A valine on an exposed loop, with a loop alanine and serine nearby, gives this site a small greasy patch amid polar side chains. The target is a serine/threonine protein kinase from Bradymonadales, possibly just one domain of it, and the binder is a nanobody.

Target: MIFRSNCLLKRALLGSLLAISLSTAACADFQITTPDQMVEVSKTKDTAADYVAMTHHGVVVRAQTFEVGESRGADAPPASLEFWEQAVMERMRTRGGYALLEKSDIEAASGEKGLRFEFGRDQNGAPYRYTVALFVTDERIHLIEAGGRQDRYDEATAAVDQALESYVIKR

Starting nanobody: QVQLQESGGGLVQPGGSLRLSCAASGFTSSLNFMRWYRQAPGEEREFVAFIGVGTDDTNYADSVKGRFTISRDNGKNTLYLQMNSLKPEDTAVYFCVANDKSSGKSWGQGTQVTVSS

Structure prediction before any mutation:
Amino acid sequence: MIFRSNCLLKRALLGSLLAISLSTAACADFQITTPDQMVEVSKTKDTAADYVAMTHHGVVVRAQTFEVGESRGADAPPASLEFWEQAVMERMRTRGGYALLEKSDIEAASGEKGLRFEFGRDQNGAPYRYTVALFVTDERIHLIEAGGRQDRYDEATAAVDQALESYVIKR
Amino acid sequence: QVQLQESGGGLVQPGGSLRLSCAASGFTSSLNFMRWYRQAPGEEREFVAFIGVGTDDTNYADSVKGRFTISRDNGKNTLYLQMNSLKPEDTAVYFCVANDKSSGKSWGQGTQVTVSS
């Protein structure tokens, strides 16, 4: 199943003050296919994620995007893969206590190149795995994250990889 | 399972044009998107172009943008790549790739494009 961001409701829900989505049918910034082993979860008002899916054993895949670059003003976050690579490393290692296990290149289904980070953390004898896929375009960053207990994550690796490989950046 | 067959490759002079075709057959009802990749001798496979099935959203590698056009035949499972202003560096085997929601990626056998004077 192909799932789009909240912007798929843009015309039907545009009685709200989200006038930016009125300007384009493309306020959907990505597509991602939910793997058969996962169930897409309804967004809550407390989450920043644009997409959430999970296995019944609690392995979660989430996606979110942010606007970046000079079109946001002189002090806007840069449209630089190097800058956002460092931001991911700081969030995960410094604030999250995760160790970097592997960093590799990744390609979105639509062809954009990005970075994939594999992280691990041992917390109270319960090791955790966390994957971050990062793409940076001139106007947006895309973060696709997957995480869970290591034993459950290992069982779900094929599904996580399938979800990441299905990620389409919309322009 | 989707089966893909490319055609339309050949020898062309620099500045020339070719149109590649990719016929998709088999269980095609759940295709999400289709792509073209290419591989030159001694190189890794390289993304060329993307098209979404149903949406017709497109994307291109920077090296081909403005020269190549990906398209689909409505109502048929045929993918095209129109290649204009060809350069020697476009010489490669070109592969059609289809992504299916259920079974994942399928690759064609490839068609050779050679750009040489």
């Amino acid at each position: 199943m192909i799932f789009r961001s909240n912007c798929l409701l843009k015309r039907a829900l545009l009685g709200s003050l989200l006038a930016i989505s009125l300007s384009t049918a493309a306020c959907a910034d990505f597509q991602i296919t939910t793997p058969d082993q996962m169930v897409e979860v309804s967004k809550t008002k407390d989450t920043a994620a644009d997409y959430v899916a999970m296995t019944h054993h609690g392995v979660v895949v989430r996606a979110q995007t942010f606007e970046v670059g000079e079109s946001r003003g002189a002090d806007a976050p840069p449209a630089s893969l190097e800058f956002w690579e460092q931001a991911v490393m700081e969030r995960m290692r410094t604030r999250g206590g995760y160790a970097l296990l592997e960093k590799s290149d990744i390609e979105a289904a639509s062809g954009e190149k990005g970075l994939r980070f594999e992280f691990g953390r041992d917390q109270n004898g319960a090791p955790y795995r966390y994957t971050v896929a990062l793409f940076v375009t001139d106007e947006r960053i895309h973060l696709i994250e997957a995480g869970g207990r290591q034993d459950r994550y290992d069982e779900a690796t094929a599904a996580v990889d399938q979800a990441l490989e299905s990620y389409v950046i919309k322009r | 399972q989707v089966q893909l067959q490319e055609s339309g490759g050949g020898l062309v002079q620099p500045g020339g044009s070719l149109r590649l075709s990719c016929a998709a057959s088999g269980f095609t009802s759940s295709l999400n998107f289709m792509r073209w990749y290419r591989q030159a001798p001694g190189e890794e496979r390289e993304f060329v172009a993307f098209i979404g099935v149903g949406t017709d959203d497109t994307n291109y590698a920077d090296s081909v943008k403005g020269r190549f056009t990906i398209s689909r035949d409505n109502g048929k499972n045929t993918l095209y790549l129109q290649m204009n202003s060809l350069k020697p560096e476009d010489t490669a085997v070109y592969f059609c790739v289809a992504n299916d929601k259920s079974s994942g990626k399928s690759w064609g056998q490839g068609t050779q494009v050679t750009v040489s004077s």

All structures and outcomes here are computed, and none has been confirmed by experiment. Numbering is sequential along each chain, not by an antibody scheme. Substitutions are always in the binder, and the template is the best design so far.

## Variant 1

Problem: T55D, D57P and N59G alter CDR2. T55 grazes target Q31, D57 forms a salt bridge with target K170, and N59 hydrogen-bonds to target E112 and the S110 backbone. Is variant or template predicted to bind more tightly?

Solution: The template. The variant has no reliable pose. Lost polar contacts or a distorted loop could be responsible.

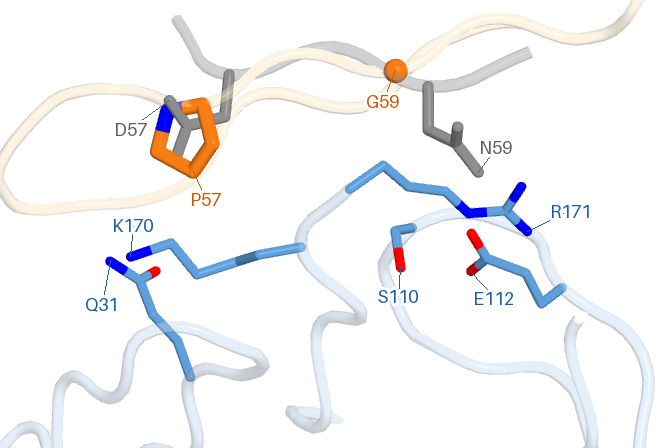
N59G and D57P near target Q31, S110, E112, K170 and R171, with old side chains gray, new ones orange and target residues blue. Dashes in these pictures mark polar contacts in a single prediction; the description keeps to bonds found in a majority of the models.

## Variant 2

Problem: F33 in CDR1 packs against target A109, S166 and V168, and the backbone of K101 in CDR3 hydrogen-bonds to target Q162. Would F33M with K101Y be a gain or a loss?

Solution: A predicted loss, with no trustworthy placement. Losing the ring may loosen the packing, but neither substitution is isolated here.

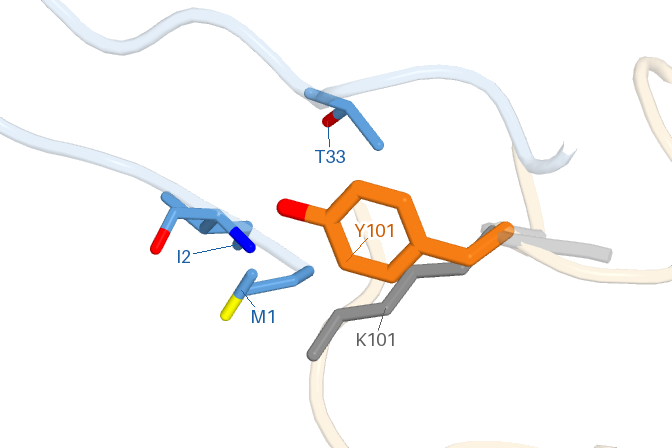
K101Y, overlaid on the template's pose, near target M1, I2 and T33.

## Variant 3

Problem: Neither G52 in CDR2 nor N99 in CDR3 makes steady contact. Do G52L and N99F hurt binding?

Solution: No, they are predicted to help, and both enter the template. L52 rests against target Q31, and F99 against target T33, Q162 and S166. The pose shifts, adding hydrogen bonds from binder N32 to target Q31 and from binder R35 to the target's A109 backbone. The larger side chains probably fill empty space.

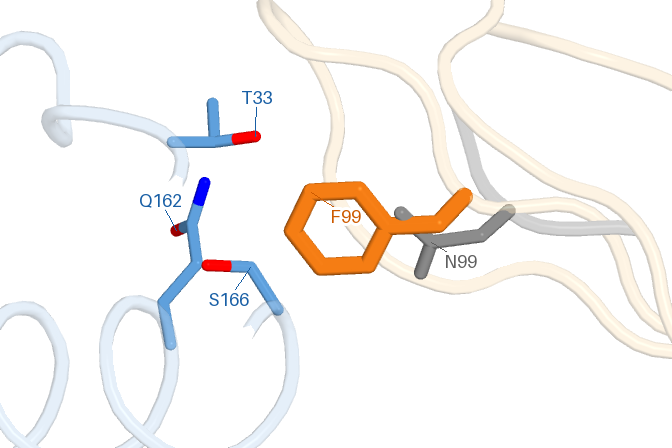
N99F with target T33, Q162 and S166.

## Variant 4

Problem: F50 in CDR2 lies against target A109, S110 and V168. Does F50Y favour or disfavour binding?

Solution: It strongly disfavours predicted binding, leaving no dependable pose. This largely nonpolar patch may offer the added hydroxyl neither room nor a partner.

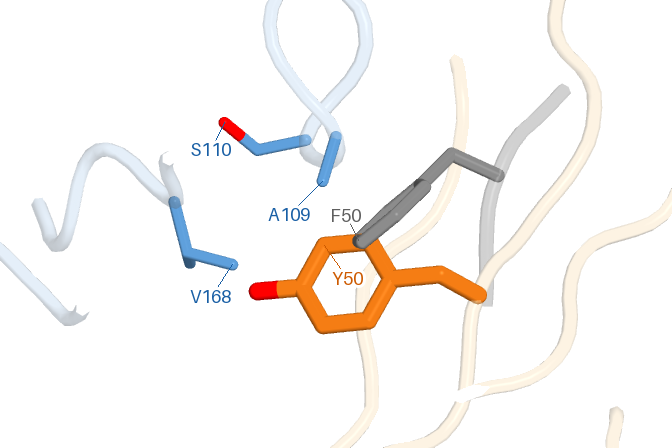
F50Y with target A109, S110 and V168.

## Variant 5

Problem: R35 hydrogen-bonds to the target's A109 backbone. Does R35M undermine what the template does well?

Solution: Yes, predicted binding weakens. M35 only brushes target A109, and binder N32 loses its bond to target Q31. Methionine cannot donate a side-chain hydrogen bond, which likely explains the loss.

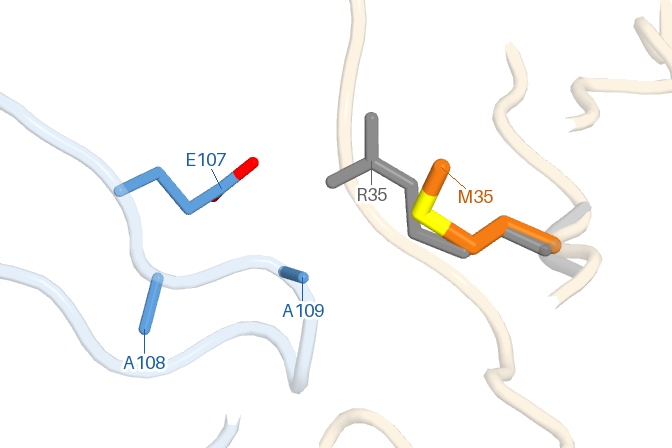
R35M with target E107, A108 and A109.

## Variant 6

Problem: F50E replaces the ring against target A109, S110 and V168, while N59F replaces a hydrogen bond to the target's S110 backbone. Which should bind more tightly, variant or template?

Solution: The template, by a wide predicted margin. The variant cannot be placed with confidence. A charge would suit the greasy patch poorly, though N59F may contribute.

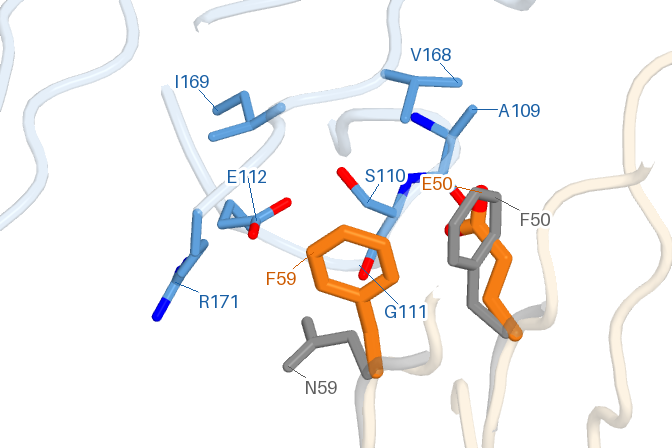
F50E and N59F, overlaid on the template's pose, near target A109, S110, G111, E112, V168, I169 and R171.

## Variant 7

Problem: S102 in CDR3 lightly touches target D36. Would S102T be a gain or a loss?

Solution: Neither, by prediction, so serine stays. T102 skims target D36 and Q162. The hydroxyl remains, and the extra methyl apparently adds little.

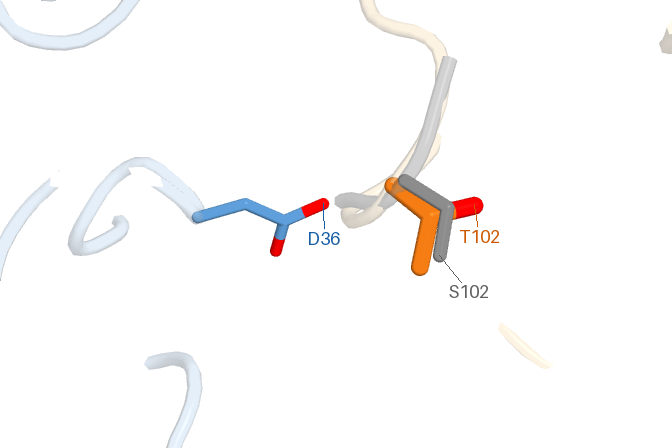
S102T with target D36.

## Variant 8

Problem: L52 leans on target Q31, and S102 grazes target D36. Do L52K and S102I hurt binding?

Solution: Yes, predicted binding falls sharply, and the pose is uncertain. Lysine might be repelled by nearby target K170, and isoleucine offers target D36 no polar group. Either could matter.

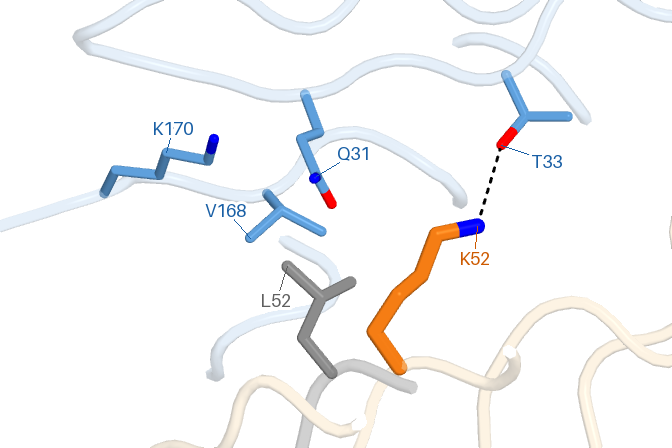
L52K with target Q31, T33, V168 and K170.

## Variant 9

Problem: F50 covers target A109, S110 and V168, and S102 brushes target D36. Does F50S with S102G favour or disfavour binding?

Solution: The pair heavily disfavours modelled binding, and no convincing pose emerges. Serine probably leaves the patch uncovered, while glycine may loosen CDR3.

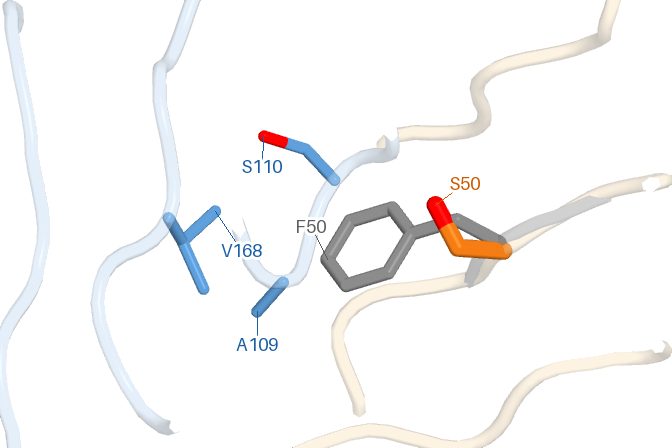
F50S, overlaid on the template's pose, near target A109, S110 and V168.

## Variant 10

Problem: In this template, F33 presses on target A109 and S166. Does F33M alone undermine the interface?

Solution: Yes, severely, in a prediction with no reliable pose. Methionine is hydrophobic too, so the ring's flat, rigid shape seems to matter.

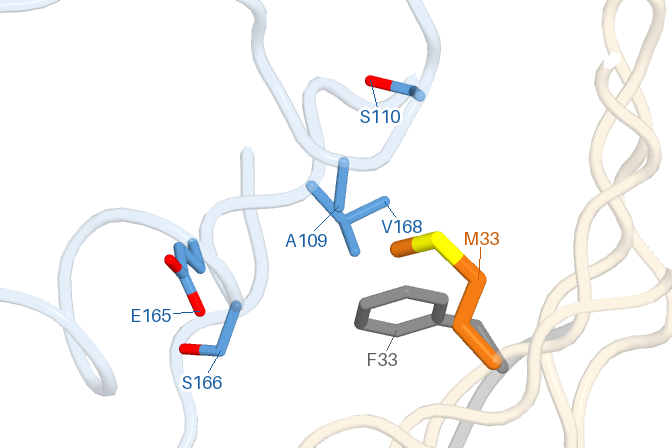
F33M, overlaid on the template's pose, near target A109, S110, E165, S166 and V168.

## Variant 11

Problem: N32 in CDR1 hydrogen-bonds to target Q31 and T33. Which is expected to bind more tightly, the N32V variant or the template?

Solution: The variant is expected to, by far, and becomes the template. V32 only grazes the same residues, so the contacts do not explain the gain. Valine may steady the loop or shed water more easily.

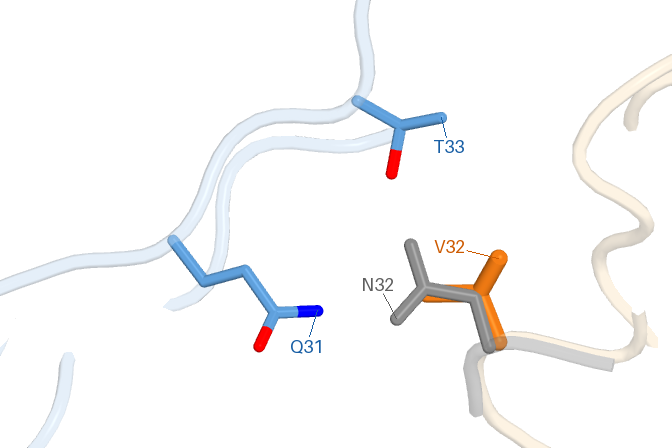
N32V with target Q31 and T33.

## Variant 12

Problem: V32 brushes target Q31 and T33, L52 sits against target Q31, and S103 in CDR3 skims target Q162. Would V32K, L52P and S103G be a gain or a loss?

Solution: A large predicted loss, without a credible pose. Added charge, a constrained CDR2 backbone and a looser CDR3 are all possible causes.

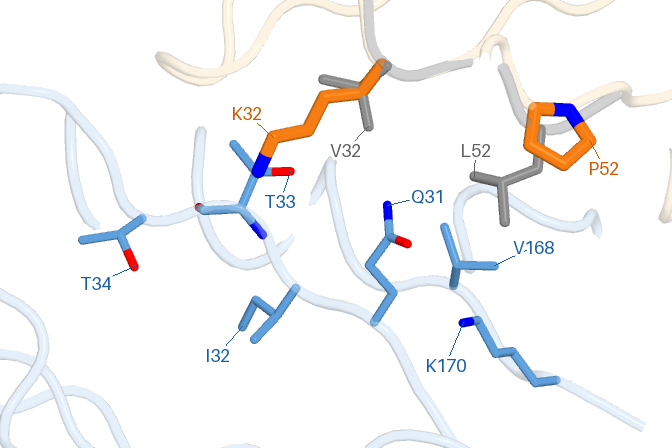
V32K and L52P, overlaid on the template's pose, near target Q31, I32, T33, T34, V168 and K170.

## Variant 13

Problem: F50 still contacts target A109, S110 and V168. Does F50Y hurt binding now that the template carries V32?

Solution: Yes, the predicted loss is again large and the pose unresolved. The poor fit of the hydroxyl seems independent of that CDR1 substitution.

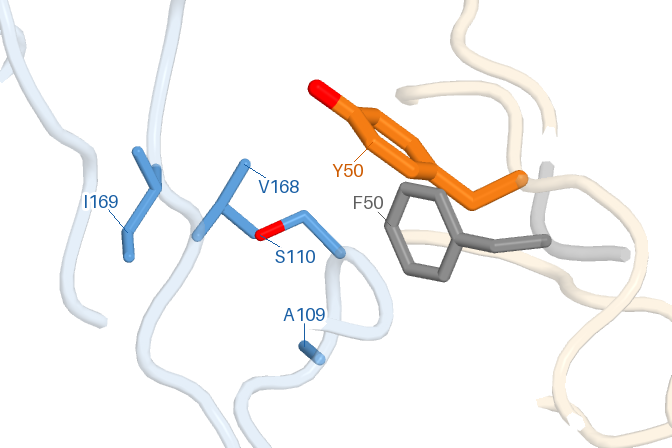
F50Y with target A109, S110, V168 and I169.

## Variant 14

Problem: G54 in CDR2 has no steady contact. In CDR3, K101 lies against target T33 and bonds through its backbone to target Q162, while K105 grazes target E165. Do G54D, K101R and K105L favour or disfavour binding?

Solution: They favour predicted binding, and all are carried forward. D54 forms a salt bridge with target K10, R101 keeps the lysine's contacts, and L105 packs against target E165. The new charge pair and packing plausibly outweigh a lost salt bridge between binder R35 and target E107, though no substitution can take sole credit.

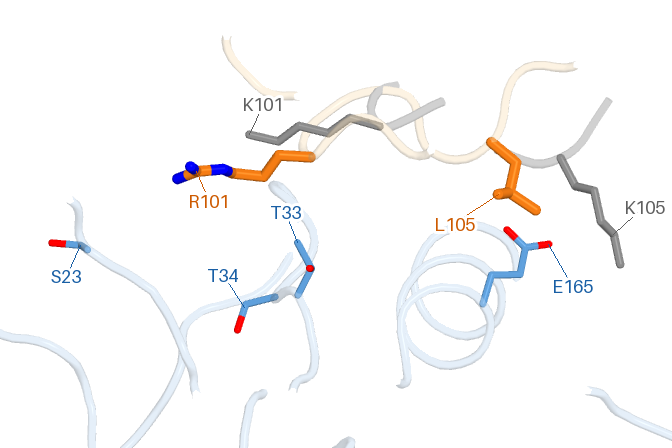
K101R and K105L with target S23, T33, T34 and E165.

## Variant 15

Problem: F33 rests on target A109, S166 and V168, and D56 in CDR2 has no steady partner. S102 now hydrogen-bonds to target D36 and, through its backbone, Q162. Do F33H, D56G and S102Y undermine the template?

Solution: Yes, predicted binding drops. H33 still packs against target A109 and V168 and bonds to the S166 backbone, while G56 makes no lasting contact. Binder R35 gains packing with target A109 and a bond to the E165 backbone. Y102 leans on target D36 without serine's hydrogen bonds. That loss, or the more polar ring at 33, may outweigh the additions.

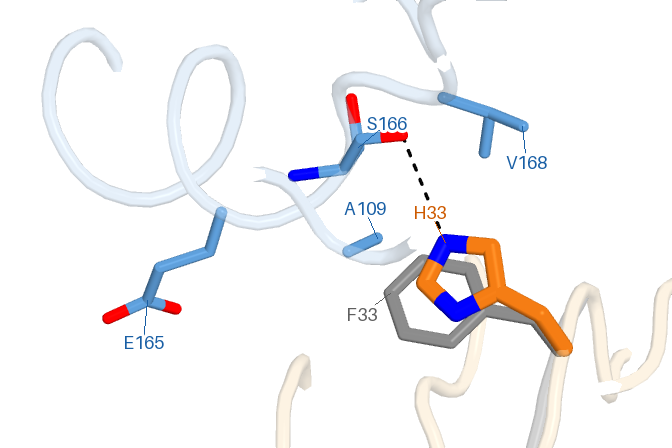
F33H with target A109, E165, S166 and V168.

## Variant 16

Problem: F99 packs against target T33, Q162, E165 and S166. Which should bind more tightly, the F99N variant or the template?

Solution: The template, by a large computed margin. N99 only brushes target T33 and S166, and binder R101 loses its backbone bond to target Q162. This isolated reversal suggests that the ring both fills space and positions CDR3.

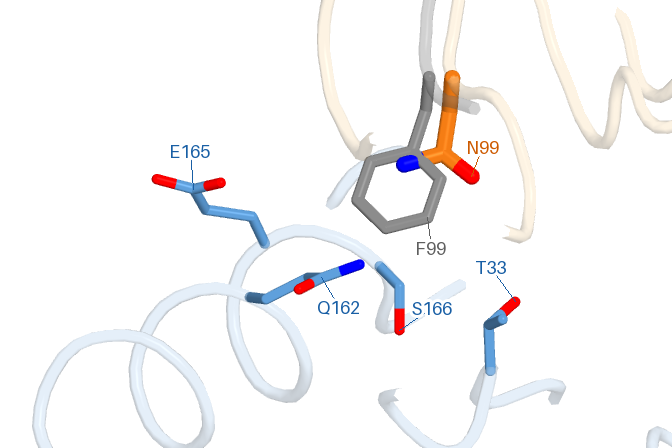
F99N with target T33, Q162, E165 and S166.

## What the target wants

The best design is variant 14, carrying N32V, G52L, G54D, N99F, K101R and K105L. It has a confidently modelled interface and is predicted to bind far better than the start.

Final nanobody: QVQLQESGGGLVQPGGSLRLSCAASGFTSSLVFMRWYRQAPGEEREFVAFILVDTDDTNYADSVKGRFTISRDNGKNTLYLQMNSLKPEDTAVYFCVAFDRSSGLSWGQGTQVTVSS

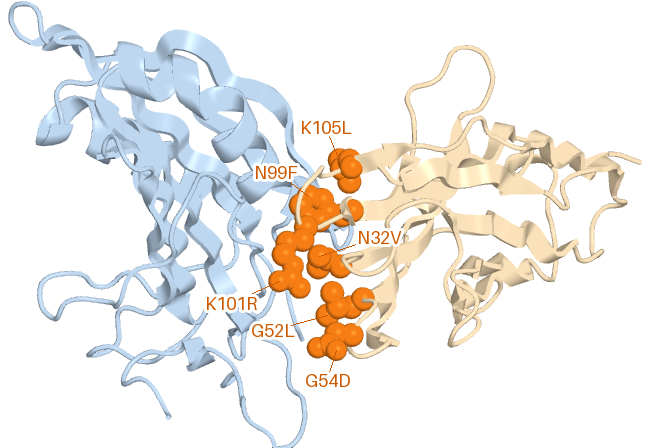
The final complex, with the target pale blue, the binder pale orange and side chains that differ from the start as orange spheres.

The predictions favour phenylalanine at binder positions 33 and 50, covering target A109 and V168, and at 99, against the helix bearing target Q162, E165 and S166. They also favour valine at 32 and arginine at 35, which reaches the target's A109 backbone.

Binder L52 against target Q31, D54 paired with target K10, and R101 and L105 along the helix belong to improved combinations, but their separate worth is unknown. Binder S102 supplies a hydroxyl for target D36, and threonine looks equivalent in an earlier template. Binder N59 bonds to the target's S110 backbone, while framework Y37 and F47, never varied, meet target E107 and the S110–G111 stretch.

The predictions argue against methionine at binder position 33 or 35, asparagine at 99, and even an added hydroxyl at 50. Lysine at 32 or 52 and proline in CDR2 appear only in losing combinations, so they call for caution.